# A nanobody against an archaeal ArsR-type protein

The target is an HTH arsR-type domain-containing protein from a Candidatus Woesearchaeota archaeon.

Target sequence: MVKKVSIWLTLEPLLYSGPKHLAEISRELKKAHTTVRKQLAMFEKMGLVEKKKKGRQTFYRLKRIPLIIDYLTIIEKERLIRKCKKELVLKEIAQHLHSFHNPILVFGSAVNSIKKARDVDLLVVGKFNRREVEILERKLNLKFHVINVKSLKEINESLKKEITKKHLIIQGSEELIKWMIS

Starting nanobody, numbered sequentially along the chain: QVQLVESGGGLVQAGGSLRLSCTASGRTYRIYAMAWFRQAPGKERDRVSAIGIYVNRTWYHDSVKGRFTISRDNAKNTVYLQMNSLKPEDTAVYYCAARRSYDFDDPDGYDYWGQGTQVTVSS

Modelled complex:
Amino acid sequence: MVKKVSIWLTLEPLLYSGPKHLAEISRELKKAHTTVRKQLAMFEKMGLVEKKKKGRQTFYRLKRIPLIIDYLTIIEKERLIRKCKKELVLKEIAQHLHSFHNPILVFGSAVNSIKKARDVDLLVVGKFNRREVEILERKLNLKFHVINVKSLKEINESLKKEITKKHLIIQGSEELIKWMIS
Amino acid sequence: QVQLVESGGGLVQAGGSLRLSCTASGRTYRIYAMAWFRQAPGKERDRVSAIGIYVNRTWYHDSVKGRFTISRDNAKNTVYLQMNSLKPEDTAVYYCAARRSYDFDDPDGYDYWGQGTQVTVSS
Repeated sequence: MVKKVSIWLTLEPLLYSGPKHLAEISRELKKAHTTVRKQLAMFEKMGLVEKKKKGRQTFYRLKRIPLIIDYLTIIEKERLIRKCKKELVLKEIAQHLHSFHNPILVFGSAVNSIKKARDVDLLVVGKFNRREVEILERKLNLKFHVINVKSLKEINESLKKEITKKHLIIQGSEELIKWMIS
Repeated sequence: QVQLVESGGGLVQAGGSLRLSCTASGRTYRIYAMAWFRQAPGKERDRVSAIGIYVNRTWYHDSVKGRFTISRDNAKNTVYLQMNSLKPEDTAVYYCAARRSYDFDDPDGYDYWGQGTQVTVSS
């Protein structure tokens, strides 16, 4: 079990959107302003976060550094582990899907809760065995809706924006993150 | 619950053109592909063309390639079929259809259907 929440998750509101004001970040994290300010100051000293002024307000954003993909990968992997800890059905899904070796992510309402969603939206890149998804559906009593593409370039901007805003990466983080930030 | 409403059918002389429209309403969130089918009297219903809603892909039956063009306007939830160089054998009832699964190459598994619009091509 993850005993403490990773400080990396403080950056979650800034992954693919920003700049954001401190109050907005604190609301998304459900943490006190003072705690979030201290953690953002630490990341600012590390060179990962910068302040930007718009009028009289101060906003935060992730810095565009050469290793940005590596840091985003850390954060995305922490998100997956945290959610699998909270929801064992998701852990079962993720473990099964790792055997595919494809880039895969969950999007749609299932990102927040598998139990409440009943349907799981998947994006799968490359060739995969659809029968393995059917087996998982029967085992877990869930419905999967798969968008399978040969290349991420096939996905239109509307779906790309939806996925970038709300997703859970199962595997293939580098390729998927590069696509989301491009 | 998705409703599909076609328009644009009619009578046209051979060599002429028509544009069919299909507007989707209701719970359209998971409509991943839409298609046009046609059925002439005494014949089976065949898929004429298909288009992905979230994926940039189209498909055409060989009998209409180069003459028909499928397109979409996501802001209006509308799919169009531009039919040029029409032939008498294009005469049929044209149906709009939509599906919730993304199996673009499979002509089966369309979940929602419109009422159909008549296209008649006179010689």

All structures and binding outcomes here are computed, and none has been measured.

## The CDR2 loop

The first round makes Tyr54His in the binder's CDR2, where tyrosine lies against target Leu159 and shares a backbone hydrogen bond with target Asn156. Versus the parent, the best design so far, the variant is predicted to be the weaker binder. It has no reliable modelled pose, so the cause is uncertain, and the parent stays.

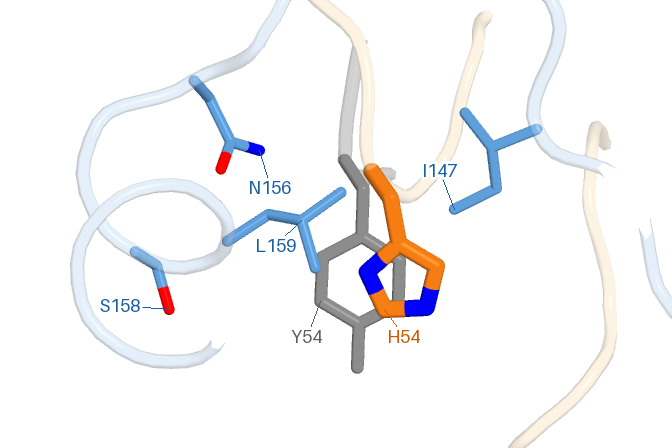
Tyr54His near target Ile147, Asn156, Ser158 and Leu159, with the old side chain gray, the new one orange and target residues blue. Each close-up shows one of several predicted models, with close polar atoms joined by dashes; the text goes by what most predictions agree on, which may be fewer bonds.

Binder Asn56, mutated in Asn56Leu, rests on target Asn156 and pairs its backbone with target Glu154. The mutation leaves predicted binding about the same and is not adopted. Leucine keeps both contacts, although binder Tyr32 loses a hydrogen bond to target Asp121. The tolerance probably arises because a backbone bond needs no polar side chain.

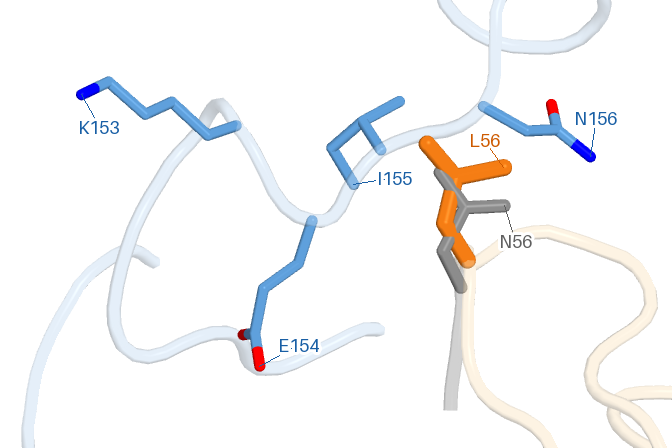
Asn56Leu beside target Lys153, Glu154, Ile155 and Asn156.

Val55Ala shortens a binder side chain that sits against target Glu154. Predicted recognition of the target is poorer, and valine stays. No dependable pose emerges, but alanine may be too small to fill the space that valine's two methyl groups occupy.

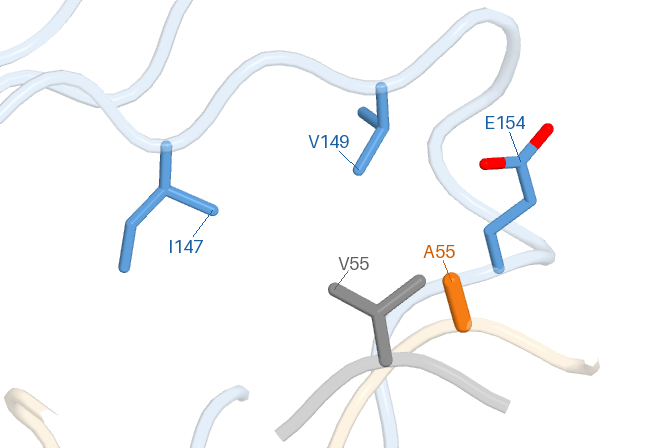
Val55Ala near target Ile147, Val149 and Glu154.

Ile53Tyr + Tyr54Asn changes two binder residues that hydrogen-bond to target Asn156 through backbone atoms, the second also touching target Leu159. Predicted affinity falls relative to the parent, which is retained. The model cannot place this variant with confidence, and neither mutation can be blamed separately.

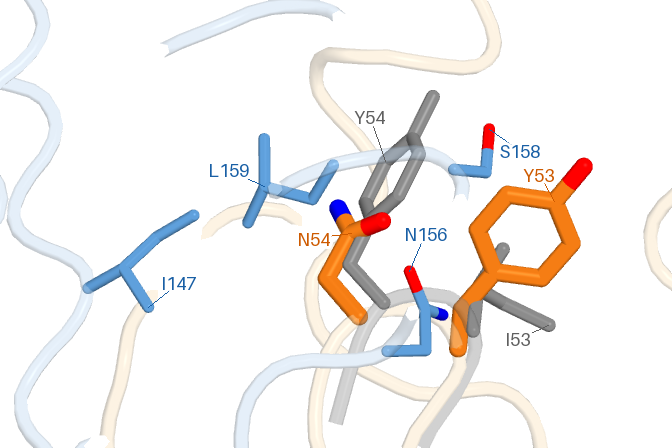
Ile53Tyr + Tyr54Asn near target Ile147, Asn156, Ser158 and Leu159.

## Around the target's aspartates and Ile147

Arg30Lys alters a CDR1 residue that forms salt bridges with target Asp119 and Asp121 and leans on target His145. After this mutation the binder is predicted to bind tighter, and the variant becomes the parent. Lysine keeps only the Asp121 bridge, while binder Arg100 gains a bridge to Asp119 and a hydrogen bond to His145. Binder Tyr54 also settles against target Asn156, and Tyr32 loses its bond to Asp121. The slimmer cation may let two binder loops share the acidic patch.

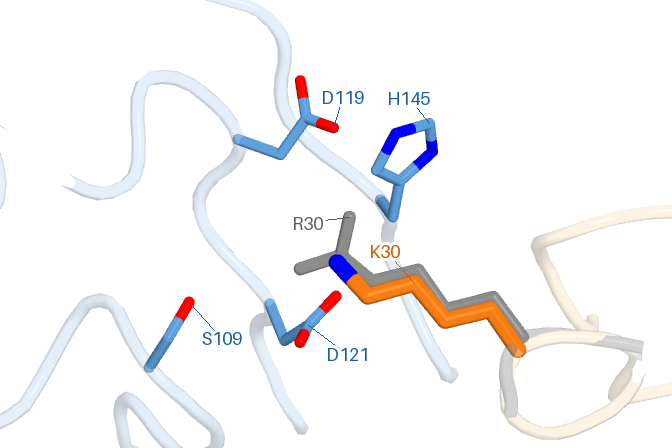
Arg30Lys among target Ser109, Asp119, Asp121 and His145.

Arg100Phe + Asp106Asn removes two charges from CDR3. Arg100 engages target Asp119 and His145, whereas Asp106 only grazes target Arg130. Versus the parent, the variant is predicted to be a far weaker binder, and it is dropped. No credible pose is found. Phenylalanine cannot form the salt bridge, but either mutation could account for the decline.

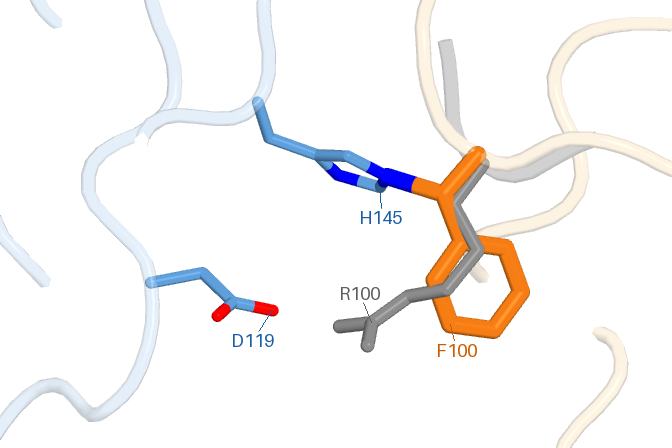
Arg100Phe beside target Asp119 and His145.

Tyr32Phe + Tyr54Ala removes a hydroxyl from the CDR1 ring lying on target Ile147 and truncates the CDR2 residue touching target Asn156 and Leu159. The pair hurts predicted binding severely and is discarded. With two changes and no settled pose, the cause remains open.

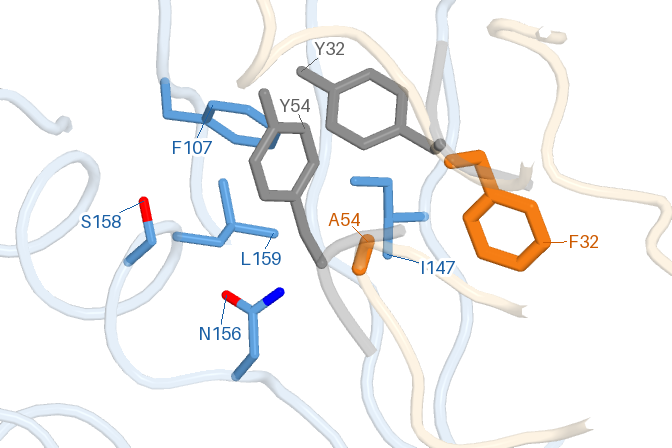
Tyr32Phe + Tyr54Ala near target Phe107, Ile147, Asn156, Ser158 and Leu159.

## Charges facing Glu154 and Arg130

Arg57Asn replaces the CDR2 partner in a salt bridge with target Glu154. Predicted recognition is much poorer, so arginine stays. The variant has no trustworthy pose, but a short, neutral amide presumably lacks the reach and charge to hold the glutamate.

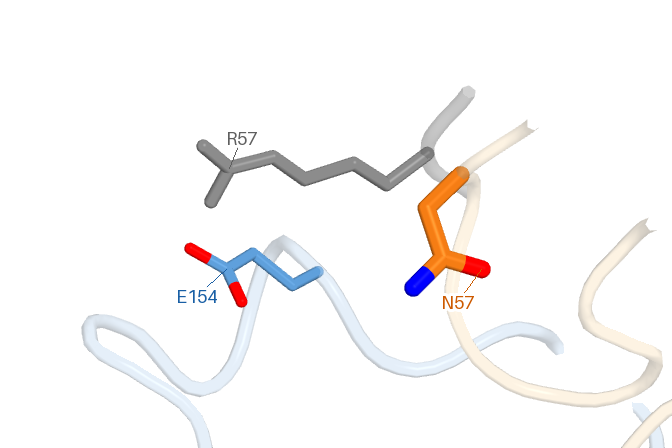
Arg57Asn opposite target Glu154.

Asp106Lys reverses the CDR3 charge that lightly brushes target Arg130. Predicted affinity falls steeply, and the parent stands. Lysine finds no lasting partner on the target. Binder Tyr102 loses a backbone bond to target Asn148, CDR2 loses some packing, and binder Arg57 comes close to the like-charged target Lys150. Repulsion from Arg130, or a change in loop shape, may explain why so slight a contact matters.

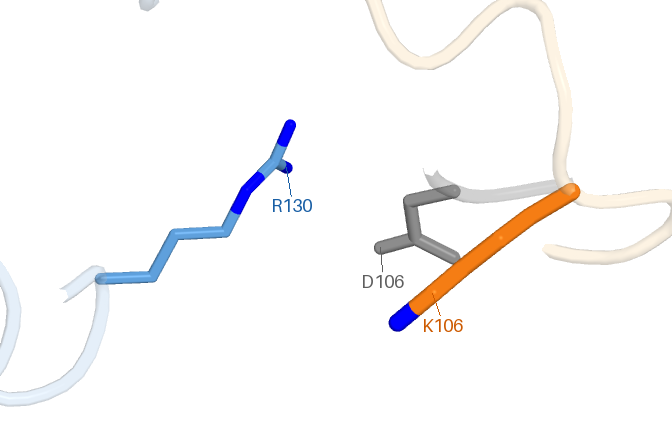
Asp106Lys near target Arg130.

Asp103Glu lengthens by one methylene a CDR3 side chain that forms a salt bridge with target Arg130. After this mutation the binder is expected to bind far more loosely, so aspartate stays. No firm pose is available to explain the result, though preserving the charge is evidently not enough.

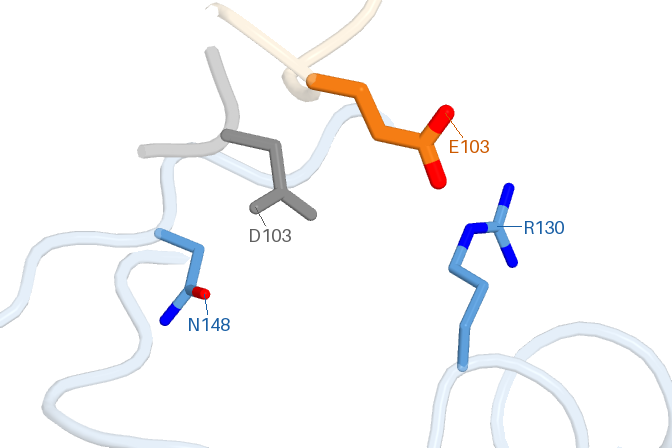
Asp103Glu beside target Arg130 and Asn148.

## The target's strand and its flanks

Tyr54Gly + Tyr102Phe removes the CDR2 side chain touching target Asn156 and Leu159 and takes a hydroxyl from CDR3. Tyr102 pairs its backbone with target Val146 and Asn148 and lies along target residues 147 to 149. Versus the parent, the variant is predicted to be the stronger binder, and both mutations are carried forward.

Both positions keep their backbone bonds, but Gly54 gives up its packing and Phe102 packs only against Ile147. Binder Arg100 and Phe104 also lose contacts, and Arg57 approaches target Lys150. These changes do not explain the gain, and neither mutation can take the credit alone. A ring at position 54 is dispensable, at least alongside Phe102.

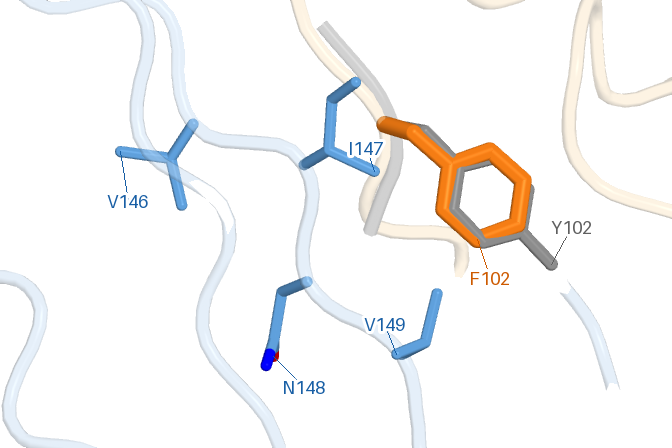
Tyr102Phe along target Val146, Ile147, Asn148 and Val149.

Tyr32Ile replaces the CDR1 ring, which now lies against both Phe107 and Ile147 of the target. The mutation greatly hurts predicted binding and is not kept. Isoleucine touches Ile147 but misses Phe107, and binder Val55 leaves target Val149. New hydrogen bonds from binder Ile53 and Arg100 do not compensate. A short, branched side chain probably cannot span this hydrophobic patch as tyrosine does.

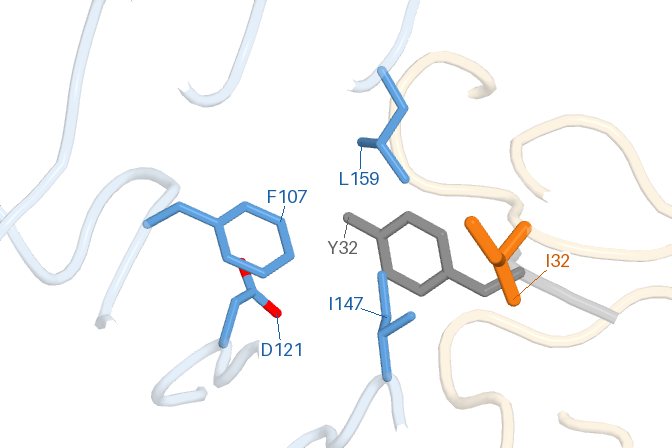
Tyr32Ile near target Phe107, Asp121, Ile147 and Leu159.

Asp103Tyr exchanges the binder acid that bridges to target Arg130 and touches target Asn148 for an aromatic ring. Predicted recognition is better, and this variant becomes the parent. Tyrosine packs against target Phe128, Arg130, Val146 and Asn148, while binder Ser101 gains a hydrogen bond to the Val146 backbone. Binder Arg57 moves away from target Lys150, although Arg99 nears the like-charged Arg130 and Phe102 leaves Ile147. Covering this partly nonpolar surface seems to be worth more than the salt bridge.

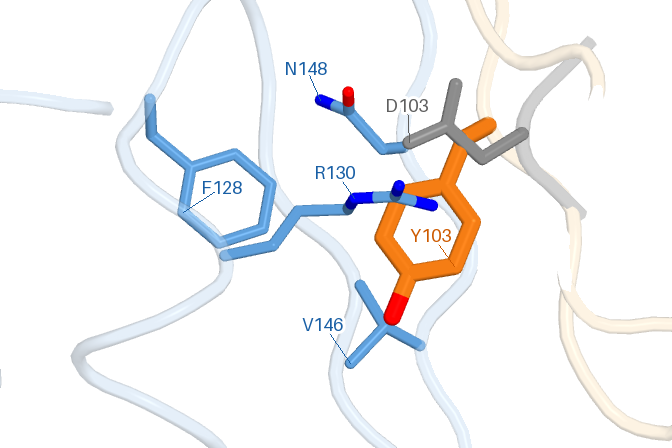
Asp103Tyr among target Phe128, Arg130, Val146 and Asn148.

Tyr103Val shrinks the binder side chain that now spans target Phe128, Arg130, Val146 and Asn148. Predicted affinity falls, and tyrosine is retained. Valine reaches only Asn148, and the neighbouring binder residues Phe102 and Phe104 also lose packing. The site appears to reward the breadth of a ring more than hydrophobicity alone.

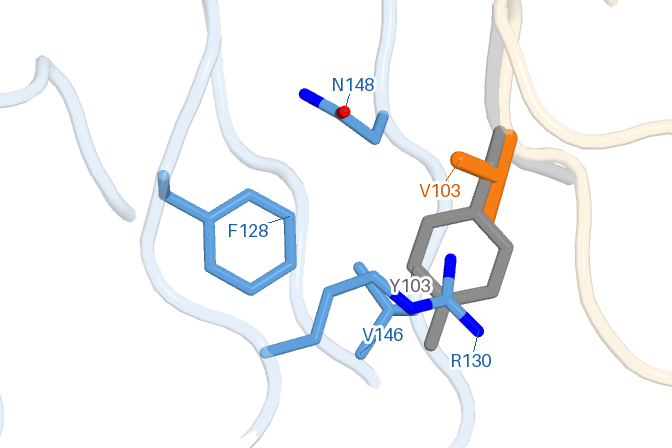
Tyr103Val facing target Phe128, Arg130, Val146 and Asn148.

Phe104Arg changes a CDR3 residue that nestles among target Gly126, Lys127, Asn148, Val149 and Lys150 and pairs its backbone with Asn148. After this mutation the binder is expected to bind more loosely, so the parent stays. Arginine gains a salt bridge to target Glu154, but loses the backbone bond and all its packing except against the like-charged Lys150. One ion pair probably cannot replace a well-seated ring.

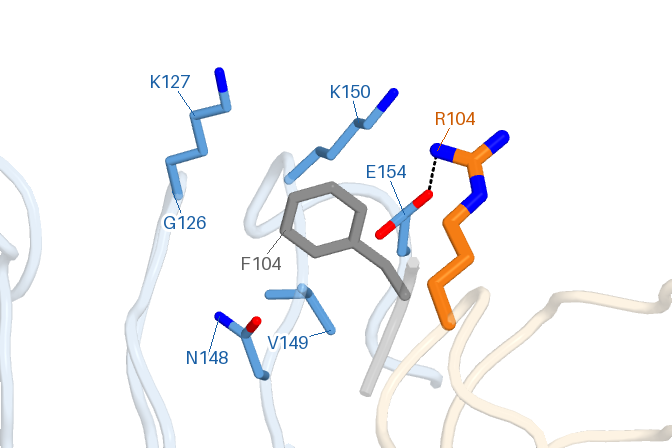
Phe104Arg among target Gly126, Lys127, Asn148, Val149, Lys150 and Glu154.

Ser101Met enlarges a CDR3 residue that touches target Val146 and hydrogen-bonds to its backbone. Versus the parent, the variant is predicted to be a much weaker binder, and it is set aside. Methionine still touches Val146 but loses the hydrogen bond. Binder Phe102 comes away from target Asn148 and Val149, and Tyr103 from target Phe128, while CDR1 gains contacts. A small hydroxyl side chain probably helps seat CDR3 against the strand.

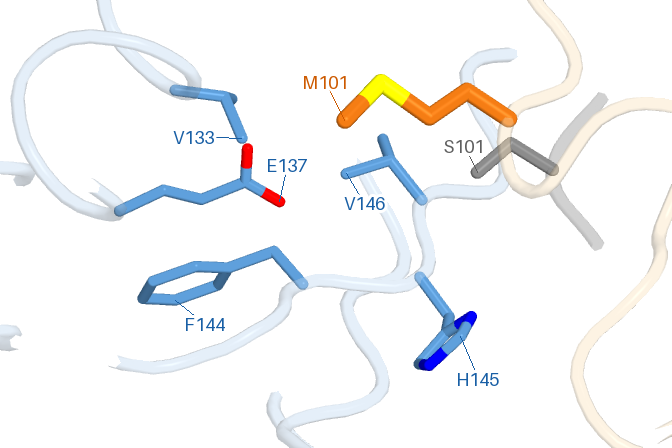
Ser101Met near target Val133, Glu137, Phe144, His145 and Val146.

## What the target asks of a binder

The best design carries Arg30Lys + Tyr54Gly + Tyr102Phe + Asp103Tyr. It has a confidently modelled interface and is predicted to bind far better than the starting nanobody.

Final sequence: QVQLVESGGGLVQAGGSLRLSCTASGRTYKIYAMAWFRQAPGKERDRVSAIGIGVNRTWYHDSVKGRFTISRDNAKNTVYLQMNSLKPEDTAVYYCAARRSFYFDDPDGYDYWGQGTQVTVSS

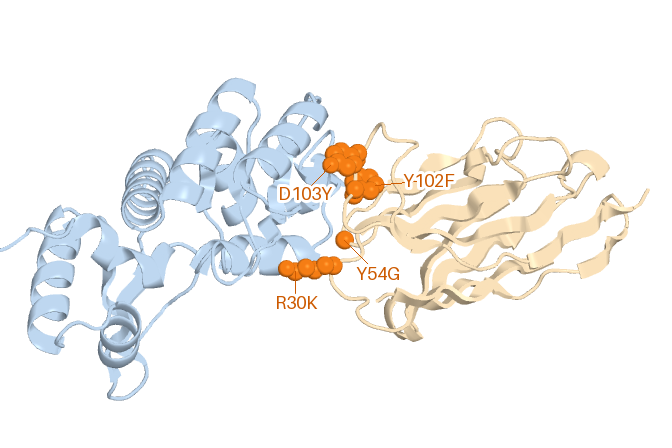
The final complex, with the target pale blue, the binder pale orange and the side chains that differ from the start as orange spheres.

The predictions favor a CDR3 laid along the target's strand, with binder Phe102 and Phe104 making backbone bonds to target Val146 and Asn148. Binder position 101 suits a small hydrogen-bonding serine, while positions 103 and 104 suit aromatic rings, facing target Phe128 and Arg130 on one hand and the loop around target Lys127 on the other.

In the binder's CDR1, they favor tyrosine at 32 over target Phe107 and Ile147, and lysine at 30 against target Asp121. CDR2 contributes backbone bonds to target Glu154 and Asn156, with valine at 55 and a salt-bridging arginine at 57. Position 56 tolerates leucine, and glycine at 54 is supported only together with Phe102. Binder Asp106, which bridges to target Arg130 in the final model, is best left acidic.

The changes to avoid, by these predictions, are replacing the binder's rings at 32 and 103 with short branched side chains, shrinking Val55, neutralizing Arg57, and placing methionine at 101, glutamate at 103 or a positive charge at 104 or 106.